A worked mutation series: an antibody Fv against a DUF3791 domain

The target is a DUF3791 domain-containing protein from an uncultured Duncaniella species, and the binder is an antibody Fv made of a heavy chain (VH) and a light chain (VL).

Target sequence: MKEEIDPHTGEKWIELSKEEIKMGFLALCVEALAEIEGCDYTDMFNRMEAADITEGYILKHYEPIHTQSWENVIKELKELLAKRESK

Starting binder, VH then VL: VH: QVQLVQSGAEVRKPGASTKVSCKASGYTFTSHNMHWVRQAPGQGLEWMGIIDSYDGDTTYAQKLQGRVTMTRDTSTSTVYMELSSLRSEDTAVYYCARLVVGPGFGGDPKDYWGQGTLVTVSS VL: QSVLTQPSSVSGTPGQRVTISCSGSSSDVGYFFANWYQQLPGTAPKLLIYGNRKRPSGVPDRFSGSKSGTSASLAISGLQSEDEADYYCAAFDFSLERMVFGGGTKLTVL

Predicted structure:
């Protein structure tokens, strides 16, 4: 029997409905920061990936993060990105 | 090929309940959320809630909290919406829908809507 | 809580370009992915635009979407009489995990 695997996460397809929402939230965070920084979505995604902000922060802590105000979420992401990119 | 087929029109008295079914076919039922949206005659679209077809987890519109219950039966690929304590302003066409909610993570996402179920609440 | 505000109506003549605005009015909906729906009388809504600006296959390219901050816009170029319909913006509020529809805009083709 073939298992359905989500090509973006490698997880079984049966969990995709929850992942769709979380991935939508992640995508929105990237788009917002890209707009603020004046750069392309792909460039911002790559910067955030390199800083381990996508999987290691946004997705890992989705439950407490997504309920915050957008002002707080964006502020914290900007600060985290700046901190991690300064090495 | 994706189809959402809803149960037929209903007439109810104020104070009663209605339960509308939505049978899905043409896709993996448990891999997608299902939304319910209603539209009163001559009015706009009103989102009612979302159910995760896999585990039955739900979130309802604030205005309907306490009166709406959504369930699913994975063995029949069917979602149900029950609205209780009906009032005349609940008269509407009720739709189930599989909606696009994010940026569409590659591919060509589409929404799919049931044909609608008219529920009339009259005394 | 979350509200998406649209004008109640817009009008245009065949061949013209019309736009329909959609604004978030709550600080909790500061950023969103806008969807746009067309609804012809007596039918279910049809998705025209998702993810602010993307068209599903089969939607003509004279329909376009844009978004800046908390404001989204649907543009219809080369207006045709069959474009006379109701149009809704919508977005998923990730904070509350709820979908929000705008109030709708009736487009009249003069």
């Amino acid at each position: 029997m073939k298992e359905e695997i989500d090509p973006h996460t490698g997880e079984k397809w049966i969990e995709l409905s929850k992942e769709e929402i979380k991935m939508g939230f992640l995508a929105l965070c990237v788009e917002a920061l890209a707009e603020i920084e004046g750069c392309d979505y792909t460039d911002m995604f790559n910067r955030m990936e390199a800083a381990d902000i996508t999987e290691g922060y946004i997705l890992k802590h989705y439950e407490p993060i997504h309920t915050q105000s957008w002002e707080n979420v964006i502020k914290e992401l900007k600060e985290l990105l700046a901190k991690r990119e300064s090495k | 090929q994706v189809q959402l087929v809803q149960s037929g029109a209903e007439v109810r008295k104020p104070g009663a309940s209605t339960k509308v079914s939505c049978k899905a076919s043409g896709y993996t039922f448990t891999s997608h959320n299902m939304h319910w949206v209603r539209q009163a005659p001559g009015q706009g679209l009103e989102w009612m809630g979302i159910i995760d077809s896999y585990d039955g987890d739900t979130t309802y519109a604030q205005k309907l909290q306490g009166r709406v219950t959504m369930t699913r039966d994975t063995s029949t690929s069917t979602v149900y919406m029950e609205l209780s304590s009906l009032r005349s302003e609940d008269t509407a066409v009720y739709y189930c829908a599989r909606l696009v909610v994010g940026p569409g993570f590659g591919g060509d996402p589409k929404d799919y809507w049931g044909q609608g179920t008219l529920v009339t609440v009259s005394s | 809580q979350s509200v998406l505000t649209q004008p109640s109506s817009v009008s245009g003549t065949p061949g013209q370009r019309v736009t329909i605005s959609c604004s978030g009015s709550s600080s909790d909906v500061g950023y969103f992915f806008a969807n746009w729906y067309q609804q012809l009388p007596g039918t279910a809504p049809k998705l025209l635009i998702y993810g602010n600006r993307k068209r599903p296959s089969g939607v003509p390219d004279r329909f376009s979407g844009s978004k800046s901050g908390t404001s989204a816009s649907l543009a219809i170029s080369g207006l045709q009489s069959e474009d006379e319909a109701d149009y809704y913006c919508a977005a998923f509020d990730f904070s509350l995990e709820r979908m929000v529809f705008g109030g709708g805009t009736k487009l009249t083709v003069l």

Antibody residues are numbered sequentially along each chain, not by an antibody scheme. No binding was measured: the structures and the outcomes alike are output from a structure prediction model, and whether any of these designs really binds is unknown.

The site is mostly helical. Its nonpolar part includes target I21, M23, G24, F25, L26, A27 and L28, with W70 nearby. Around this lie charged residues: K18 on one side, and E20, E31 and E35 elsewhere. In the starting model, VH D52, D55 and D57 form salt bridges with K18, and VH N33 hydrogen-bonds to the backbone of S17. VH F105 packs against M23 and G24. From VL, F33, F92 and F94 cover the nonpolar surface, Y31 reaches L28, A32, E35 and W70, R53 pairs with E31, and E97 hydrogen-bonds to Y62. Each trial below changes the best design so far, called the template.

Trial 1 combines VH L99M + VL D28G + VL F32R. All three original residues make only slight contact: L99 with target E20, D28 with W70, and F32 with L28. The combination is predicted to be strongly damaging, so the template stays as it was. The model gives no dependable placement for the new side chains. One plausible factor is F32R, which puts a charge in place of an aromatic ring beside nonpolar L28.

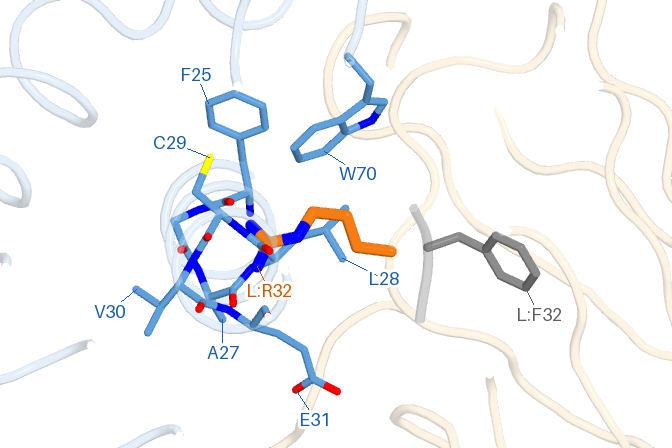
VL F32R near target L28 and W70, laid onto the earlier design's pose, with the old side chain gray, the new one orange and the target's residues blue. Throughout, dashed lines are the polar contacts of just the one model drawn; only those that persist from model to model count as bonds in the text.

Trial 2 tests VH T30S + H32K + Y54V. T30 grazes target I14 and S17, H32 grazes S17, and Y54 packs against I14. The calculation favors this set, which becomes the new template. K32 now lies against W13, while S30 and V54 hold no lasting contact; F105, itself unchanged, adds a contact with E20. Because one packing contact is lost as others appear, the contacts do not clearly explain the gain.

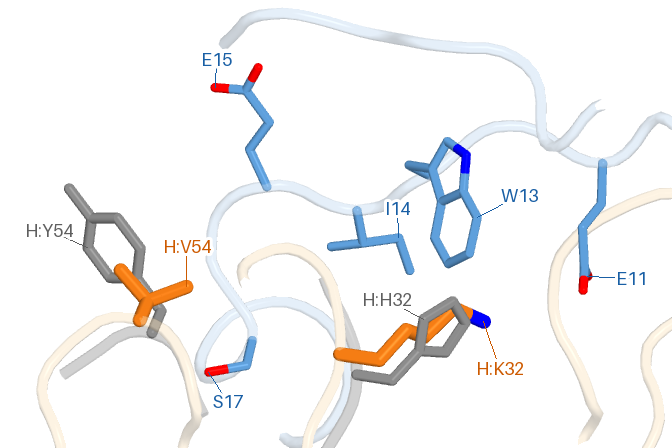
VH Y54V and H32K, with target W13, I14 and S17 among the residues drawn.

In trial 3 the mutations are VH D55Q + VH F105R + VL N52K. D55 forms a salt bridge with target K18, F105 packs on I14, E20, M23 and G24, and N52 lies at the edge of E31. The set is strongly disfavored by the calculation, and the template is kept. None of the replacements is placed reliably. Glutamine carries no charge to pair with K18, which may be part of the cost.

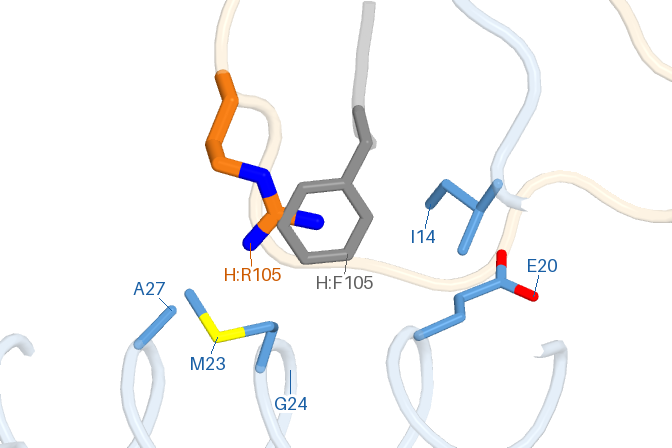
VH F105R near target I14, E20, M23 and G24, laid onto the earlier design's pose.

Trial 4 returns to two of those positions with VH D55T + VH F105V + VL R53Y. D55 pairs with target K18, F105 has the packing just described, and R53 forms a salt bridge with E31. The prediction is again strongly damaging; the template does not change. All three new side chains lose steady contact, and VH D52 and D57 also lose their salt bridges with K18. Removing charges that face K18 and E31 probably contributes.

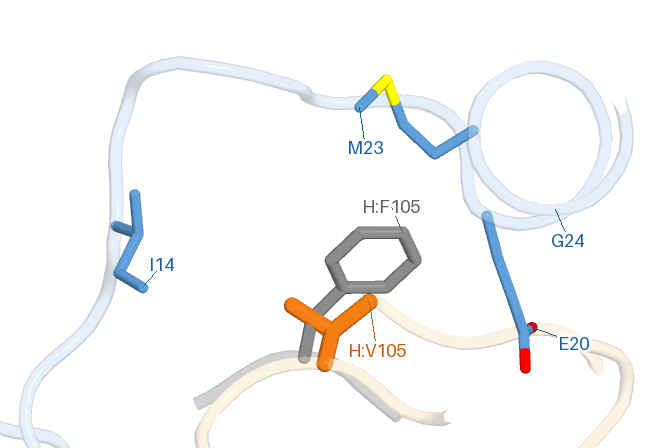
VH F105V, with target I14, E20, M23 and G24.

Trial 5 makes VH D52G + VL F33I + VL F94L. D52 hydrogen-bonds to target S17 and pairs with K18. F33 packs on A27, L28 and E31; F94 packs on I21, G24, F25 and L28, while its backbone hydrogen-bonds to H66. This combination is predicted to be strongly damaging and is not carried forward. The new side chains have no trustworthy position. Glycine has no side chain with which to pair with K18, a likely part of the loss.

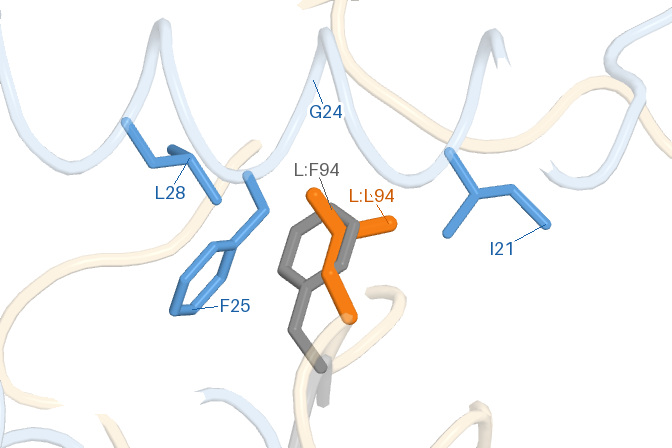
VL F94L, with target I21, G24, F25 and L28.

Trial 6 brings together VH N33V + VH P103M + VL R53K. N33 hydrogen-bonds to target S17, P103 packs on A27, and R53 pairs with E31. The calculation disfavors the set, though less severely than the preceding one, and the template stands. The binder shifts in the model. V33 still packs on S17 and M103 reaches both A27 and Y41, but K53 finds no steady partner and VH D52 loses its salt bridge with K18. Valine's side chain cannot hydrogen-bond as asparagine's does, which may matter here.

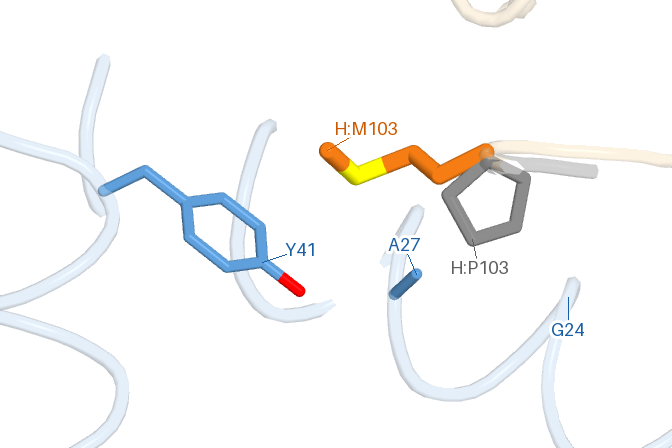
VH P103M, with target G24, A27 and Y41.

Trial 7 consists of VH F105Y + VH G107D + VL F94L. F105 packs on target I14, E20, M23 and G24, G107 comes close to E11, and F94 has the broad nonpolar contacts described earlier. The outcome is predicted to be strongly damaging, leaving the template in place. No new side chain is modelled with confidence. A possible contributor is G107D, which brings a negative charge near the like-charged E11.

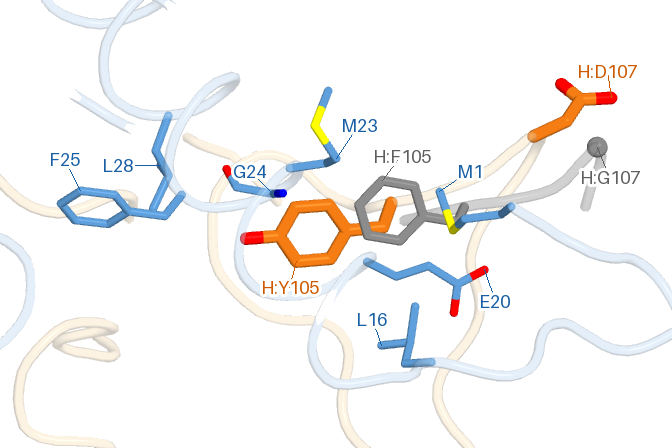
VH F105Y and G107D, with target E20, M23 and G24 among the residues drawn.

Trial 8 keeps VH F105Y but joins it to VL R53N + VL F94N. The old residues are the F105 ring on target I14, E20, M23 and G24, the R53 partner of E31, and the F94 ring on I21, G24, F25 and L28. Once more the calculation strongly disfavors the change, and the template is retained. The new contacts cannot be read reliably. F94N sets a polar side chain against a largely nonpolar surface, a reasonable suspect.

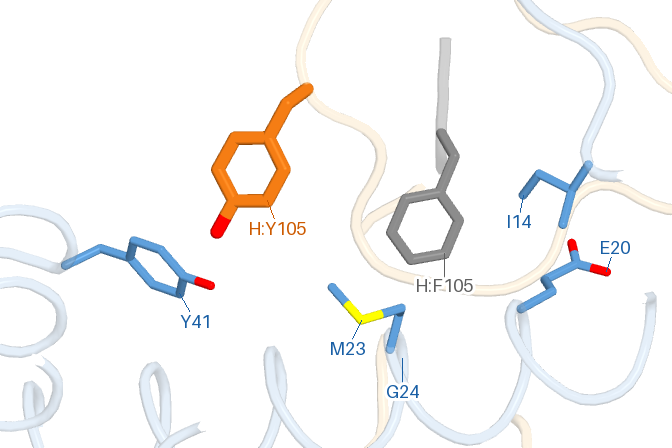
VH F105Y near target I14, E20, M23 and G24, laid onto the earlier design's pose.

Trial 9 examines VH P109N + VL F32Y + VL F33E. P109 has no steady target contact, F32 only brushes target L28, and F33 packs on A27, L28 and E31. The set is predicted to be strongly damaging; the template remains. The model does not fix the new side chains. F33E would place an acid near the acidic E31, so repulsion is a likely contributor.

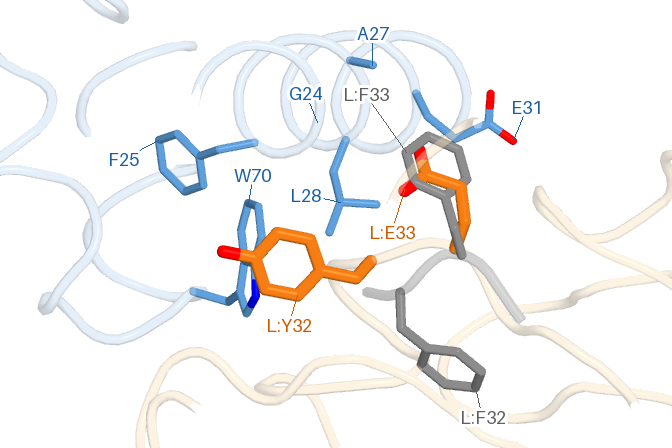
VL F33E and F32Y near target A27, L28, E31 and W70, laid onto the earlier design's pose.

Trial 10 introduces VH S53P + VH G104I + VL F33L. Neither S53 nor G104 has a steady target contact; F33 packs on target A27, L28 and E31. The combination is predicted to be advantageous and becomes the template. L33 keeps all three of F33's contacts, P53 packs on S17, and I104 reaches M23, L26, A27 and F45. The pose shifts, strengthening VH N33's hydrogen bonding at S17 and E20 but costing K32 its W13 contact. Extra nonpolar packing from I104 may help, though no single mutation can be credited.

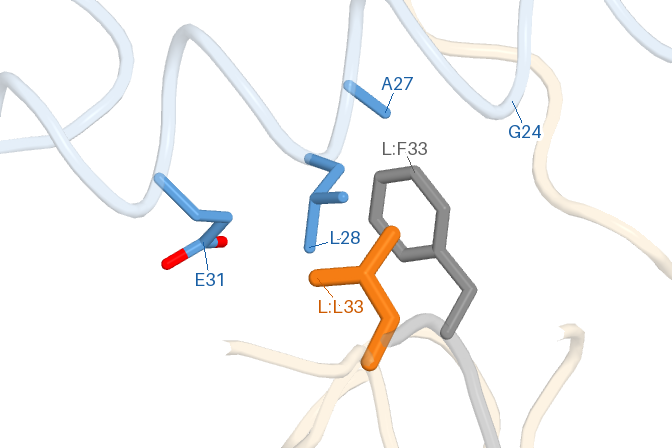
VL F33L, with target G24, A27, L28 and E31.

Trial 11 tries VH K32H + I104G + F105P. In the current model K32 packs on target E20, I104 on M23, L26, A27 and F45, and F105 on F45. The set is predicted to be tolerated, with essentially no change, so the template is kept. H32 makes only marginal contact with S17 and E20, and G104 and P105 make none that lasts. The backbone of VL G69 regains a hydrogen bond to E35, but the contacts do not show why so much lost packing costs so little.

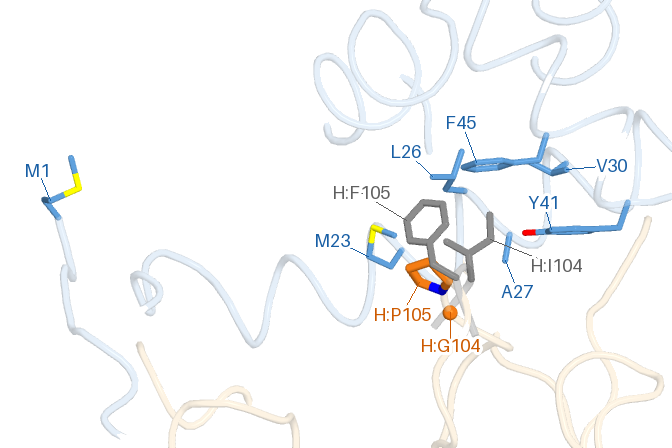
VH F105P and I104G, with target M23, L26, A27 and F45 among the residues drawn.

Trial 12 replaces three contact residues: VH D52Y + VL L33I + VL F92L. D52 hydrogen-bonds to target S17 and pairs with K18, L33 packs on A27, L28 and E31, and F92 packs on I21. The calculation strongly disfavors the set, and nothing is carried forward. No reliable new contacts emerge. Tyrosine lacks the negative charge that D52 offers K18, which is probably part of the problem.

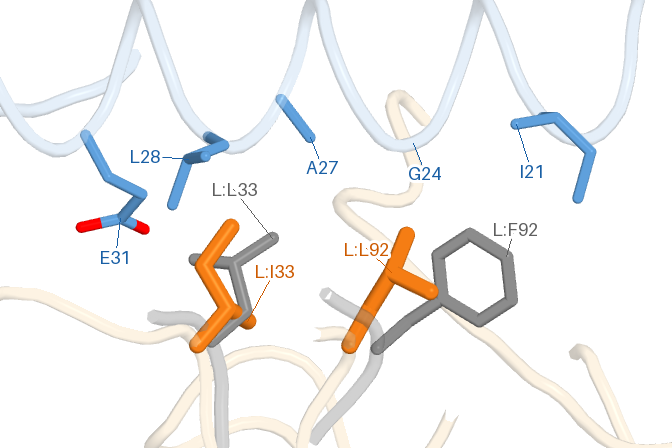
VL L33I and F92L near target I21, A27, L28 and E31, laid onto the earlier design's pose.

Trial 13 pairs VH S31M with VL L33H + K54M. S31 skirts target L16 and S17, L33 packs on A27, L28 and E31, and K54 just meets Y41. The prediction is strongly damaging, and the template holds. Yet M31 packs on W13 and forms a backbone-to-backbone hydrogen bond with S17, H33 keeps A27 and L28 and hydrogen-bonds to E31, and VH R98 gains a salt bridge with E11. M54 has no steady contact. These contacts do not explain so poor an outcome.

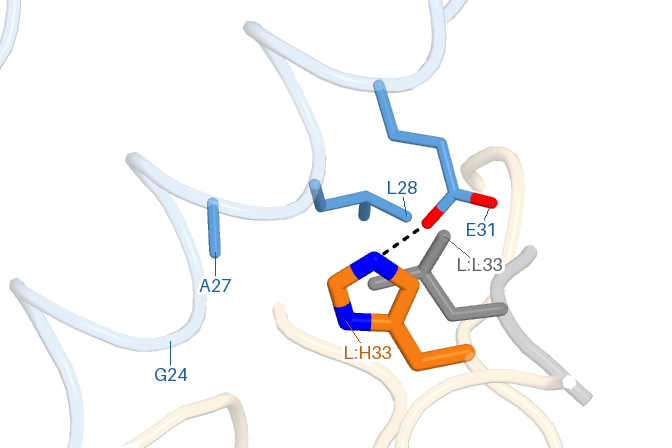
VL L33H, with target G24, A27, L28 and E31.

Trial 14 contains VH T28G + VH V101P + VL E97I. T28 has no steady target contact, V101 packs on target I21, and E97 hydrogen-bonds to Y62 and packs on H66. The set is predicted to be damaging, so the template stays. P101 moves to E20, while I97 touches I21 and H66 but loses Y62. Isoleucine's side chain cannot form the hydrogen bond that glutamate does, a plausible share of the loss.

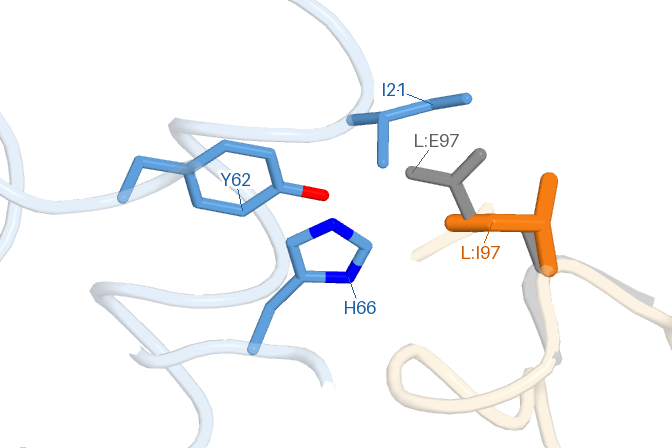
VL E97I, with target I21, Y62 and H66.

Trial 15 applies VH P53L + VH I104L + VL Y31S. P53 packs on target S17, I104 on M23, L26, A27 and F45, and Y31 on A32 and W70. The result is predicted to be neutral, and the template is unchanged. L53 loses its contact, L104 turns to E11, and S31 keeps only W70. The pose shifts: VH F105 gains L26 and VL V29 gains E35 and W70, while VH V101 loses I21. New contacts may offset the lost ones.

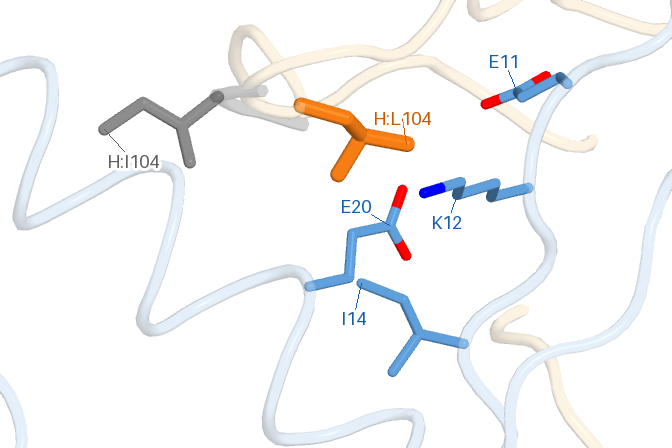
VH I104L near target E11, I14 and E20, with the old binder laid onto the new pose.

Trial 16 changes VH V54L + VH P109Y + VL K54Y. V54 barely meets target S17, P109 has no steady contact, and K54 sits at the margin of Y41. The calculation favors the combination, and it becomes the template. L54 is still marginal at S17, Y109 still has no steady contact, and Y54 slightly touches both E31 and Y41. The backbone of VL G69 hydrogen-bonds to E35 again, whereas VH P53 loses S17. Such small differences leave the improvement largely unexplained.

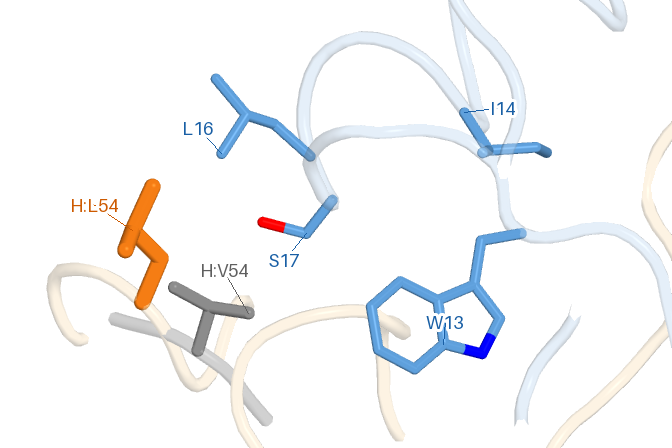
VH V54L, with target W13, I14, L16 and S17.

Trial 17 stays within the light chain: VL Y31E + R53Y + S95T. Y31 packs on target L28, E31, A32, E35 and W70 and hydrogen-bonds to E35; R53 pairs with target E31; S95 skims H66 and T67. The set is predicted to be damaging and is not adopted. Y53 does hydrogen-bond to target E31, and T95 packs on T67. The new glutamate at VL position 31, however, sits near target E31 and E35, where like charges probably repel.

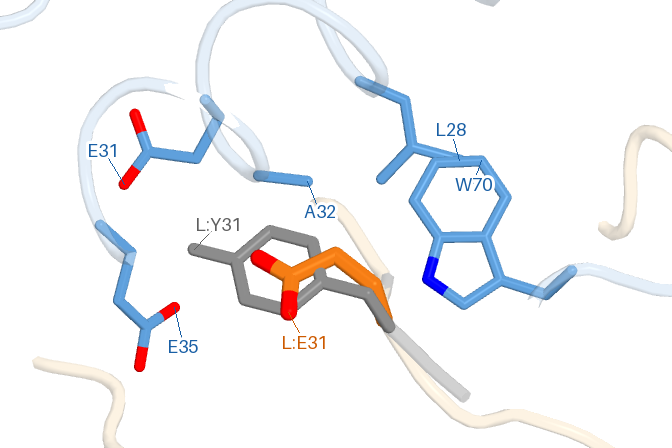
VL Y31E, with target L28, E31, A32, E35 and W70.

Trial 18 joins VH K32H to VL G30R + Y31R. K32 has slight contact with target S17 and E20, G30 has none that is steady, and Y31 makes the wide set of contacts just described. The calculation disfavors the combination, so the template remains. H32 only nears S17. Both new arginines pack on W70, but R31 gives up L28, E31, A32 and E35. Losing the tyrosine's broad contact is a likely factor, and the arginine's positive charge gains no salt bridge with either acid.

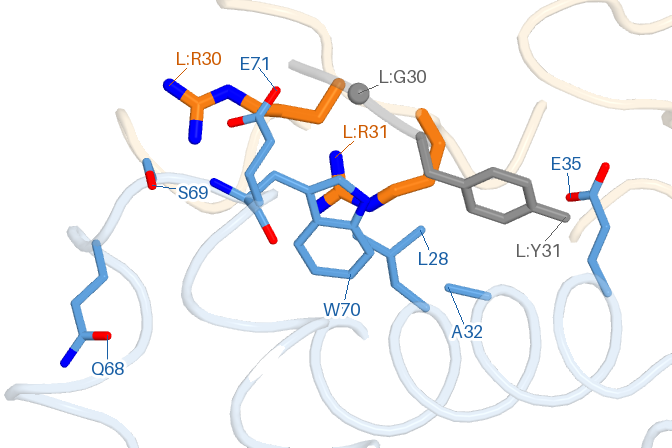
VL Y31R and G30R, with target L28, A32, E35 and W70 among the residues drawn.

The best design overall is therefore the template set in trial 16. Relative to the start it carries VH T30S + H32K + S53P + Y54L + G104I + P109Y and VL F33L + K54Y, and the calculation strongly favors it over the starting design.

Final binder, VH then VL: VH: QVQLVQSGAEVRKPGASTKVSCKASGYTFSSKNMHWVRQAPGQGLEWMGIIDPLDGDTTYAQKLQGRVTMTRDTSTSTVYMELSSLRSEDTAVYYCARLVVGPIFGGDYKDYWGQGTLVTVSS VL: QSVLTQPSSVSGTPGQRVTISCSGSSSDVGYFLANWYQQLPGTAPKLLIYGNRYRPSGVPDRFSGSKSGTSASLAISGLQSEDEADYYCAAFDFSLERMVFGGGTKLTVL

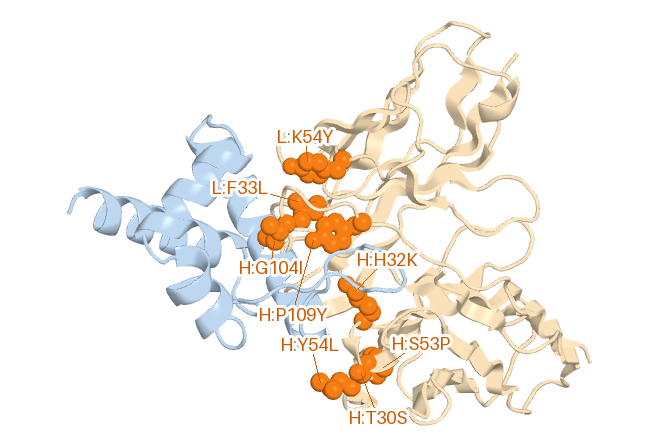
The whole final complex, with the target pale blue, the binder pale orange and the side chains that differ from the start shown as orange spheres.

What does this target want from a binder? The predictions favor acids opposite target K18: VH D52 and D55 are kept, and every set replacing either one is strongly disfavored. They also favor VH N33, whose side chain hydrogen-bonds at S17, and VL R53 opposite target E31; lysine, asparagine and tyrosine at position 53 all appear in losing sets. Since these mutations came in combinations, each lesson is a tendency, not a proven individual effect.

Over the nonpolar helix surface, the predictions favor phenylalanine at VL 92 and 94, and phenylalanine or leucine at VL 33. Isoleucine, histidine and glutamate at position 33 all occur in strongly disfavored sets. VL Y31 suits the area around L28, E35 and W70; serine is tolerated there in one combination, while sets with glutamate or arginine do worse. VL E97 is worth keeping for its contacts with Y62 and H66.

Other positions are less demanding. VH I104 adds nonpolar contact, but sets with glycine or leucine there are neutral. VH F105 fares poorly in most sets that change it, yet proline is tolerated alongside I104G. The main things to avoid are losing the charges that face K18 and E31, adding acids near E31 and E35, and placing polar side chains against the nonpolar helix surface.